# Design review of an antibody Fv against a Micrococcaceae glutaredoxin

The target was a glutaredoxin from Micrococcaceae, a member of a family of small redox proteins. The site comprised a short strand and nearby loops, with aromatic and acidic side chains close together.

Target sequence: MSEHNASTGEPGKSEKPEEPWSTGLVLVTRPDCHLCAEARNVVVRVTDELGTSWSEVSISDHAELLERFAEEVPVLLIDGVQRDFWTIDEGRLRRLLA

Starting design: VH: QVQLQESGPGLVKPSETLSLTCTVSGFSISKGAWHWVRQAPGKGLEWLGVILGSGSTKYNTPFTSRLTISVDTSKNQFSLKLSSVTAADTAVYYCARSDKLILIHWGQGTLVTVSS VL: EIVLTQSPDFQSVTPKEKVTITCRASQSIGIYLHWYQQKPDQSPKLLIKHASTLQSGIPSRFSGSGSGTDFTLTINSLEAEDAATYYCQQSWTAQLTFGQGTKLEIK

A model of the two together, with the target as the first chain:
């Protein structure tokens, strides 16, 4: 996933920093996760069709994501809002991005 | 030691709504994945759906029009409503907690009978 | 939907014998297959996760194997307390499914 713009966008300026997952289409994953691999395939397929940017973040890299999402990954966020989880519905994702 | 306990009416009339509550102790409901599973008499296990502590749900496809699962974090409970019931909905209903979609903790189950 | 088909539906067996129960998936599910034991009037109890990992507290006479579409639960020396119905369950997708169950009775 090195071709994503996986920004390290925490400036560290406030107690509630803007996290990189607060905007745009973000897939939250973990290592060694078969559901995450399939979710990634769905996101790639839909975003390639629609020309939409997206990024992936791992809970293993972010303690706050681990705390919130440890039992929920993969999680699909759009503008910081959880829209789907575990098995990502391709048709619903198209509708959300349309 | 996570414990789950189902509660609710054991008898429901046809066409009405079956309503059950699962009370969770020993674990915060806000941090888990919480399932309903049922078993008709003499039959196998049937998964109904799941709610995350965040309130997000997934339902088994045949139930999407009739099933609502909800969570009440202040009471550490989650609940099931199944509308428009028939005799085919007579079953033992279990609540359960999963870890990575493996059902590791189960309630005792409660029989719900749909009958006139 | 991923269909799990167990075999046999029912088996009557003598104590101390080896018992084999199979579960076949309608598509490949990797190792994401789990086994439960349900004794009469009780809730299901997890025995084995991820095809072959024995859950803590489960006797070592239980074992599991398989990957892809074909899975096996083995009880190497059956005890009287093992009389129960056994279910497989897949977690390859979030829409969980169970096999129809295999009932074991002790002769």
């Amino acid at each position: 996933m090195s071709e994503h713009n996986a920004s390290t966008g925490e400036p560290g300026k406030s107690e509630k920093p803007e996290e990189p997952w607060s905007t745009g289409l973000v897939l939250v994953t973990r290592p060694d996760c078969h559901l995450c691999a399939e979710a990634r395939n769905v996101v790639v397929r839909v975003t390639d069709e629609l020309g939409t940017s997206w990024s992936e973040v791992s809970i293993s890299d972010h303690a706050e994501l681990l705390e919130r999402f440890a039992e929920e990954v993969p999680v699909l966020l759009i503008d910081g809002v959880q829209r789907d989880f575990w098995t990502i519905d391709e048709g619903r994702l198209r509708r959300l991005l349309a | 030691q996570v414990q789950l306990q189902e509660s609710g009416p054991g008898l429901v009339k046809p066409s009405e709504t079956l309503s059950l509550t699962c009370t969770v102790s020993g674990f915060s409901i806000s941090k888990g994945a919480w399932h309903w599973v049922r078993q008709a008499p003499g039959k196998g296990l049937e998964w109904l759906g799941v709610i995350l502590g965040s309130g997000s749900t997934k339902y088994n496809t045949p139930f999407t029009s009739r099933l609502t699962i909800s969570v009440d974090t202040s009471k550490n409970q989650f609940s099931l409503k199944l509308s428009s019931v028939t005799a085919a909905d007579t079953a033992v209903y279990y609540c359960a907690r999963s870890d990575k979609l493996i059902l590791i903790h189960w309630g005792q189950g409660t029989l719900v009978t749909v009958s006139s | 939907e991923i269909v799990l088909t167990q075999s046999p539906d029912f088996q009557s067996v003598t104590p101390k014998e080896k018992v084999t129960i199979t579960c076949r998936a309608s598509q490949s599910i990797g190792i994401y297959l789990h086994w439960y034991q349900q004794k009469p009037d009780q809730s299901p109890k997890l025995l084995i996760k991820h095809a072959s990992t024995l859950q803590s507290g489960i006797p070592s006479r239980f074992s599991g194997s398989g990957s892809g579409t074909d899975f096996t639960l083995t009880i190497n020396s059956l005890e009287a307390e093992d009389a129960a119905t056994y279910y497989c369950q897949q977690s390859w997708t979030a829409q969980l499914t169970f096999g129809q169950g295999t009932k074991l009775e002790i002769k």

Every structure and binding outcome here came from computational prediction, and none was measured. Binder residues carry H: (heavy chain) or L: (light chain), target residues have no prefix, and numbering is sequential along each chain.

Initially, H:A33, H:V50, H:L52, H:L101 and L:A94 surrounded target W86. H:K58 paired with D84, CDR-H3 lay beside E71, and the light chain held H34. Each variant was built on and compared with the reference, the best design up to that point.

## H: H to F at position 35 and K to G at position 58

Computed binding went down. In CDR-H1, H:F35 packed against W86, which the histidine had only grazed. In CDR-H2, however, glycine gave up the lysine's salt bridge to D84 and its hydrogen bonds to the F85 and T87 backbone. Those losses probably outweighed the added packing.

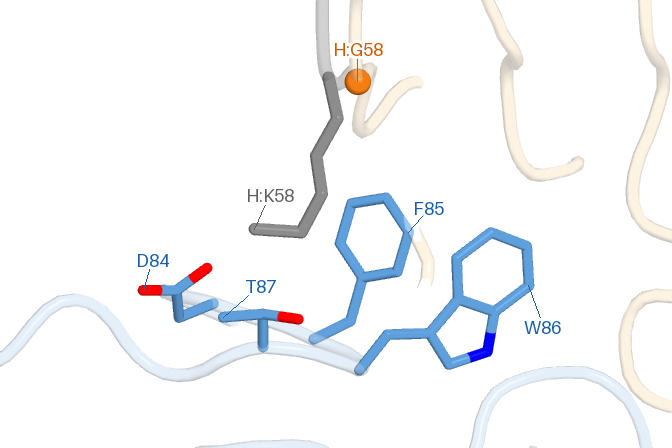
H: K to G at position 58 beside D84, F85, W86 and T87, with the old side chain gray, the new residue orange and the target blue. Only one of the repeated predictions is pictured each time, with dashes for its possible hydrogen bonds; the description keeps to bonds found in a majority of the models.

## H: S to G at position 98; L: A to T at position 94

This pair was predicted to be damaging. H:G98 in CDR-H3 lost the serine's faint contacts with E71 and W86. In CDR-L3, L:T94 still packed on W86 and hydrogen-bonded to T87. The contacts did not explain the decline, though glycine may have loosened its loop.

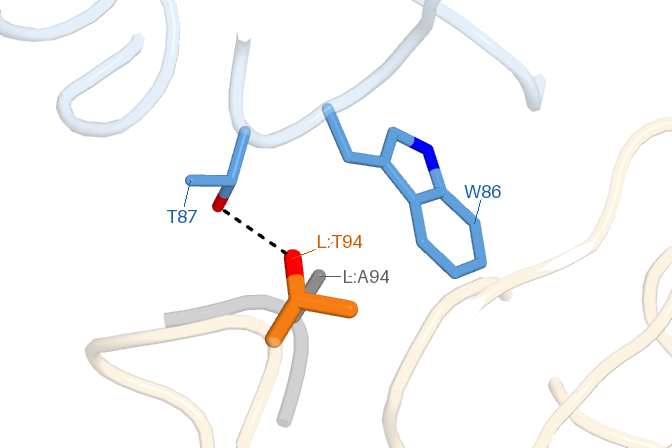
L: A to T at position 94, with W86 and T87.

## H: K to I at position 58; L: Y to Q at position 32

The variant was expected to be a much weaker binder. It could not be placed reliably on the target, so its contacts were unknown. Removing both the polar bonds of H:K58 and the CDR-L1 ring that had rested on H34 may have undermined two anchors at once.

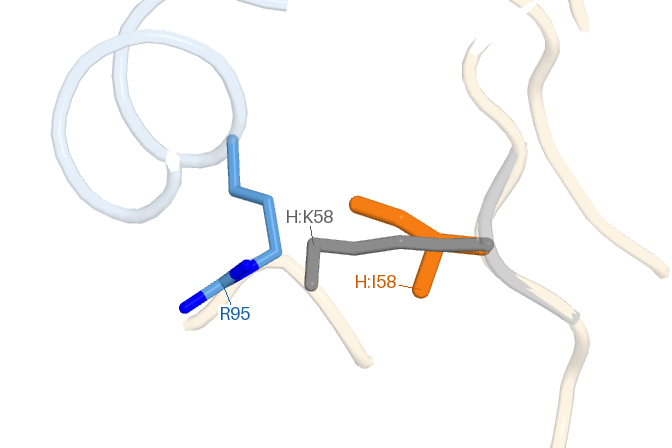
H: K to I at position 58, with R95 and the old binder overlaid on the new pose.

## H: S to L at position 56 and D to R at position 99

Computed binding went up sharply, and this variant became the reference. In CDR-H2, H:L56 traded a hydrogen bond to Q82 for packing along the strand from Q82 to F85. In CDR-H3, aspartate had put a negative charge near E71, whereas H:R99 formed a salt bridge with it. Broader packing and charge reversal both plausibly helped, but their shares could not be separated.

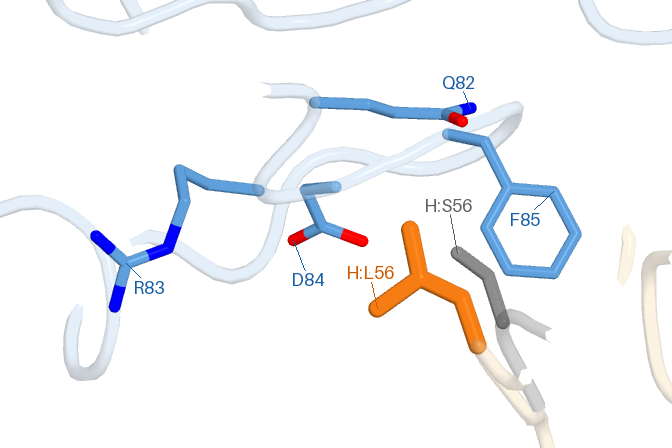
H: S to L at position 56, with Q82, R83, D84 and F85.

## H: V to I at position 50 and T to Y at position 57

These CDR-H2 mutations were computed to be strongly unfavorable. H:I50 touched F85 and W86 as valine had, and H:Y57 remained at the fringe of F85. Elsewhere, H:H35 lost its packing on W86 and H:L101 on L35, suggesting that the added bulk disturbed the fit.

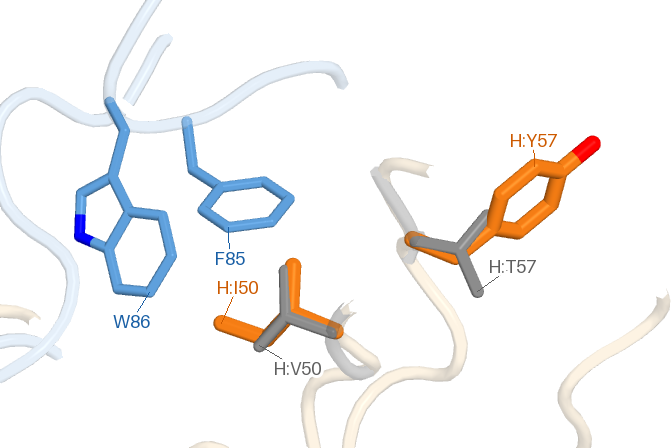
H: V to I at position 50 and T to Y at position 57, with F85 and W86.

## H: A to I at position 33; L: A to S at position 94

The pair was predicted to be advantageous and was carried forward. H:I33 in CDR-H1 reached E71 as well as W86, while L:S94 stayed against W86 and added a hydrogen bond to T87. Together these gains apparently outweighed losing the H:K31 salt bridge to E67 and the H:L101 contact with L35.

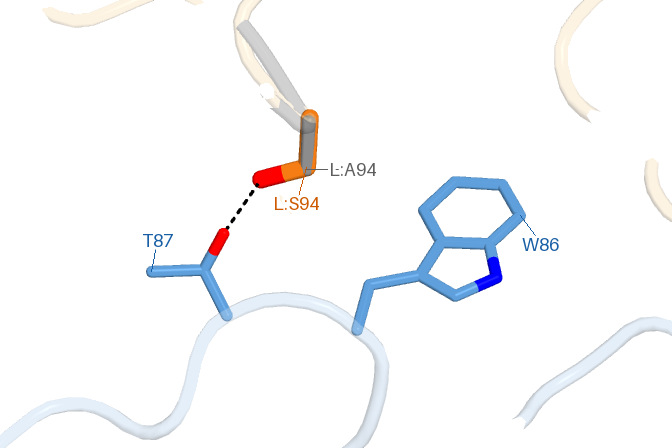
L: A to S at position 94, with W86 and T87.

## H: K to I at position 58 and S to R at position 98

Computed binding went down steeply. H:I58 packed on F85 and W86, and H:R98 reached W86, but isoleucine could not reproduce the lysine's salt bridge or hydrogen bonds. H:R99 also lost packing on E71 and H:L101 on W86, so either mutation could have contributed.

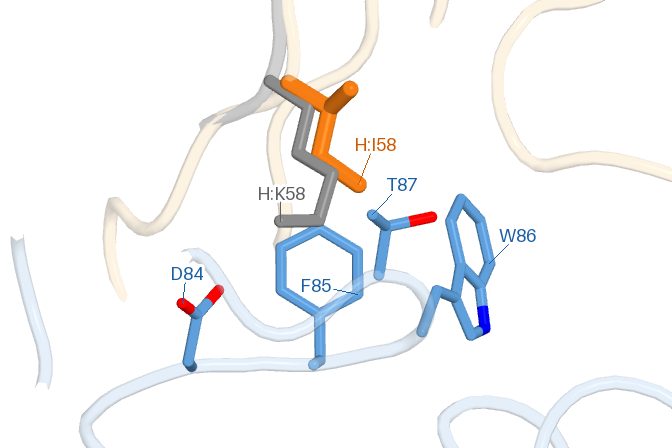
H: K to I at position 58, with D84, F85, W86 and T87.

## H: L to V at position 52 and R to N at position 99

A weaker binder was expected from this combination. H:V52 in CDR-H2 retained contact with E72 and F85. H:N99 offered E71 a neutral hydrogen bond in place of arginine's packing and salt bridge. That exchange may have been costly, even though H:R97 gained a salt bridge to E71.

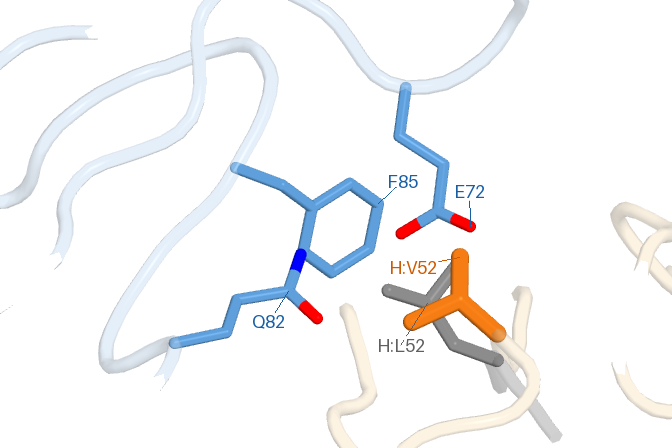
H: L to V at position 52, with E72, Q82 and F85.

## H: L to Y at position 56 and S to L at position 98

The mutations were predicted to be severely damaging. H:Y56 added hydrogen bonds to D84, R92 and the R83 backbone, and H:L98 packed against W86. Meanwhile H:K58 lost packing on T87 and H:R99 on E71. The larger side chains may have made their contacts at the expense of better placed neighbors.

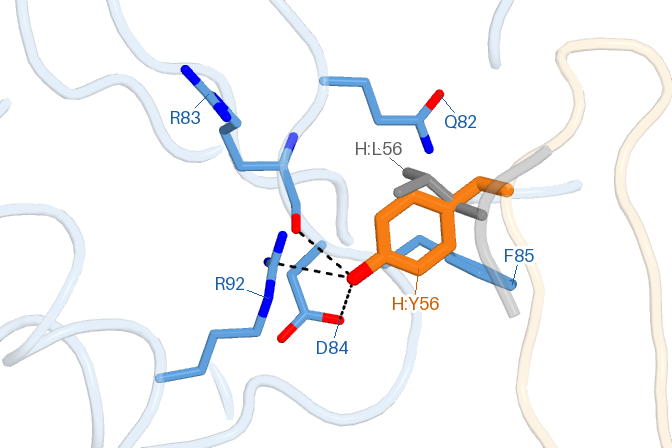
H: L to Y at position 56, with Q82 through F85 and R92.

## H: K to H at position 100; L: S to R at position 91

This variant was computed to be unfavorable. H:H100 in CDR-H3 kept a backbone hydrogen bond to E71 and added packing there. L:R91 in CDR-L3 lost the serine's backbone hydrogen bond to H34 and scarcely reached that residue, which seemed the likelier cause.

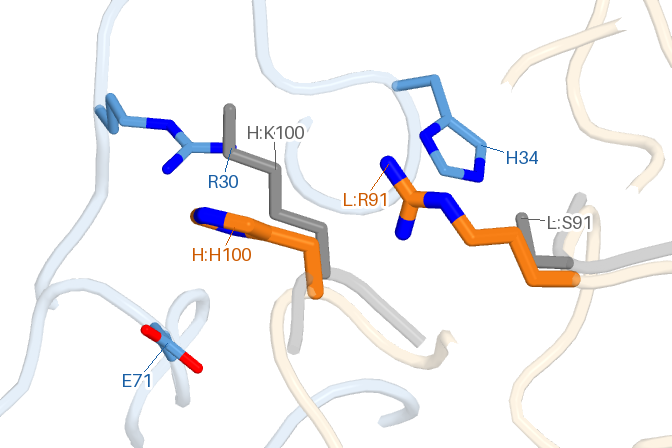
H: K to H at position 100 and L: S to R at position 91, with R30, H34 and E71.

## H: K to H at position 58 and S to L at position 98

Here computed binding went down. H:H58 preserved the bonds to the F85 and T87 backbone, but met D84 with a hydrogen bond instead of a salt bridge. H:L98 gained packing on W86 while H:L101 lost it. As with each earlier enlargement at position 98, H:R99 stopped packing on E71, hinting at crowding in CDR-H3.

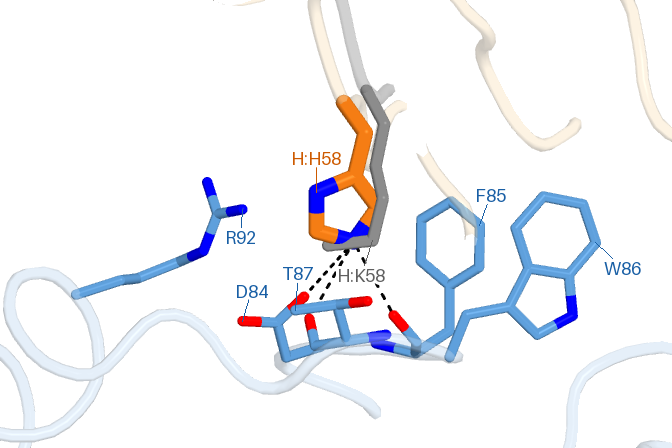
H: K to H at position 58, with D84 through T87 and R92.

## H: S to N at position 54 and K to G at position 100

This variant was expected to be a stronger binder and became the reference. H:N54 in CDR-H2 hydrogen-bonded to Q82, which the shorter serine had only brushed. H:G100 kept the backbone bond to E71, which needed no side chain, and H:I33 gained contact with E72. The amide's reach, a less crowded loop or both may have helped.

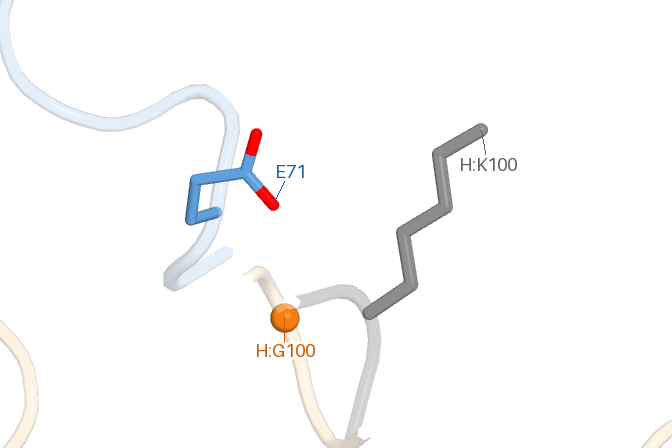
H: K to G at position 100, with E71.

## H: L to F at position 52; L: S to Y at position 94

The two aromatics were computed to be highly unfavorable. H:F52 stayed on F85 but left E72 for Q82 and W86, while L:Y94 replaced the T87 hydrogen bond with packing. E71 lost its packing with H:I33, salt bridge with H:R99 and hydrogen bond with H:G100, suggesting that the rings shifted the binder against the acidic loop.

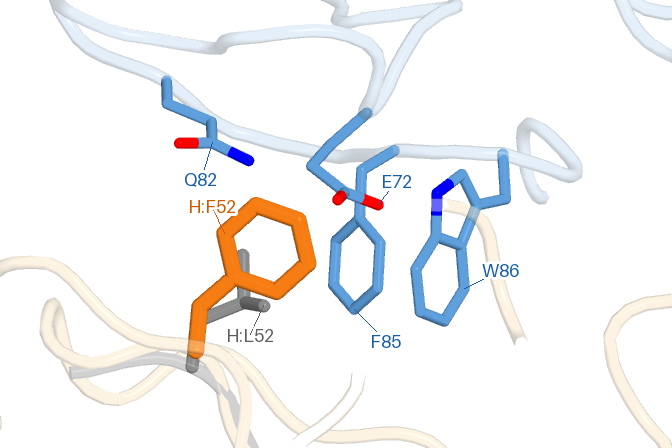
H: L to F at position 52, with E72, Q82, F85 and W86.

## H: T to Y at position 57; L: W to I at position 92

These mutations were predicted to be tolerated, with no clear gain, and were not kept. H:Y57 again hardly met F85. L:I92 in CDR-L3 lost a backbone hydrogen bond to H34 but still packed against it. Tolerance of H:Y57 here pointed to H:I50 as the earlier problem, although the reference had since changed.

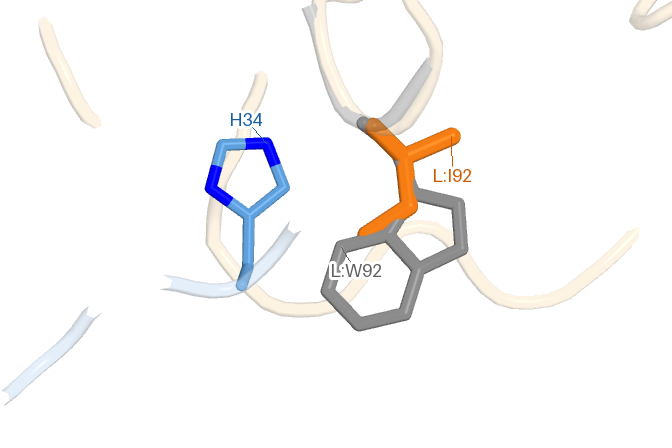
L: W to I at position 92, with H34.

## L: W to V at position 92 and T to V at position 93

With two valines in CDR-L3, computed binding went down. L:V92 lost both the hydrogen bond and the packing with H34, while L:V93, like threonine, only skimmed L35. Valine was perhaps too short to hold H34 as isoleucine had. H:K58 also came near the similarly charged R92.

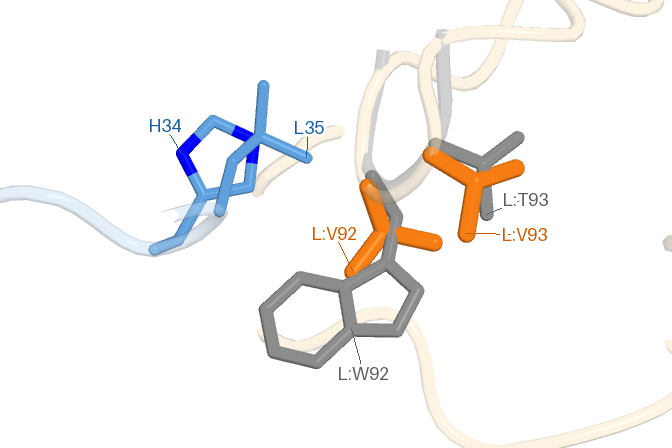
L: W to V at position 92 and T to V at position 93, with H34 and L35.

## The final design and what the predictions favored

The best design combined H:I33, H:N54, H:L56, H:R99, H:G100 and L:S94. Its interface was modelled with confidence, and it was expected to be a much stronger binder than the starting design.

Final design: VH: QVQLQESGPGLVKPSETLSLTCTVSGFSISKGIWHWVRQAPGKGLEWLGVILGNGLTKYNTPFTSRLTISVDTSKNQFSLKLSSVTAADTAVYYCARSRGLILIHWGQGTLVTVSS VL: EIVLTQSPDFQSVTPKEKVTITCRASQSIGIYLHWYQQKPDQSPKLLIKHASTLQSGIPSRFSGSGSGTDFTLTINSLEAEDAATYYCQQSWTSQLTFGQGTKLEIK

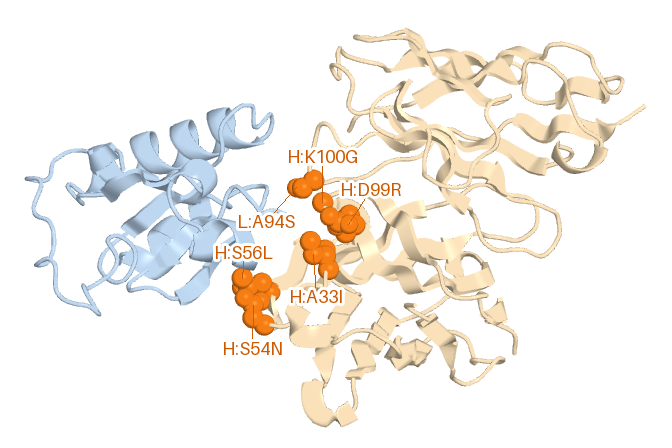
The final complex, with the target pale blue, the binder pale orange and side chains differing from the start as orange spheres.

Mutations came in pairs, so preferences at single positions remained inferences. The predictions favored positive charges facing the target's acids: H:K58 at D84, where it also bonded to the neighboring backbone, and H:R99 at E71. Every variant that replaced either one lost computed binding.

Around F85 and W86, they favored aliphatic side chains (H:I33, H:V50, H:L52, H:L56 and H:L101), flanked by small polar ones, H:N54 for Q82 and L:S94 for T87. Glycine sufficed at H:100. Target H34 was best served by L:Y32, a small L:S91 and a hydrophobic residue at L:92 large enough to reach it.

The predictions argued against further bulk at H:50, H:98 and L:91, and against aromatic rings at H:52, H:56 and L:94. Extra contacts generally did not pay when the existing hold on E71, D84 or H34 was disturbed.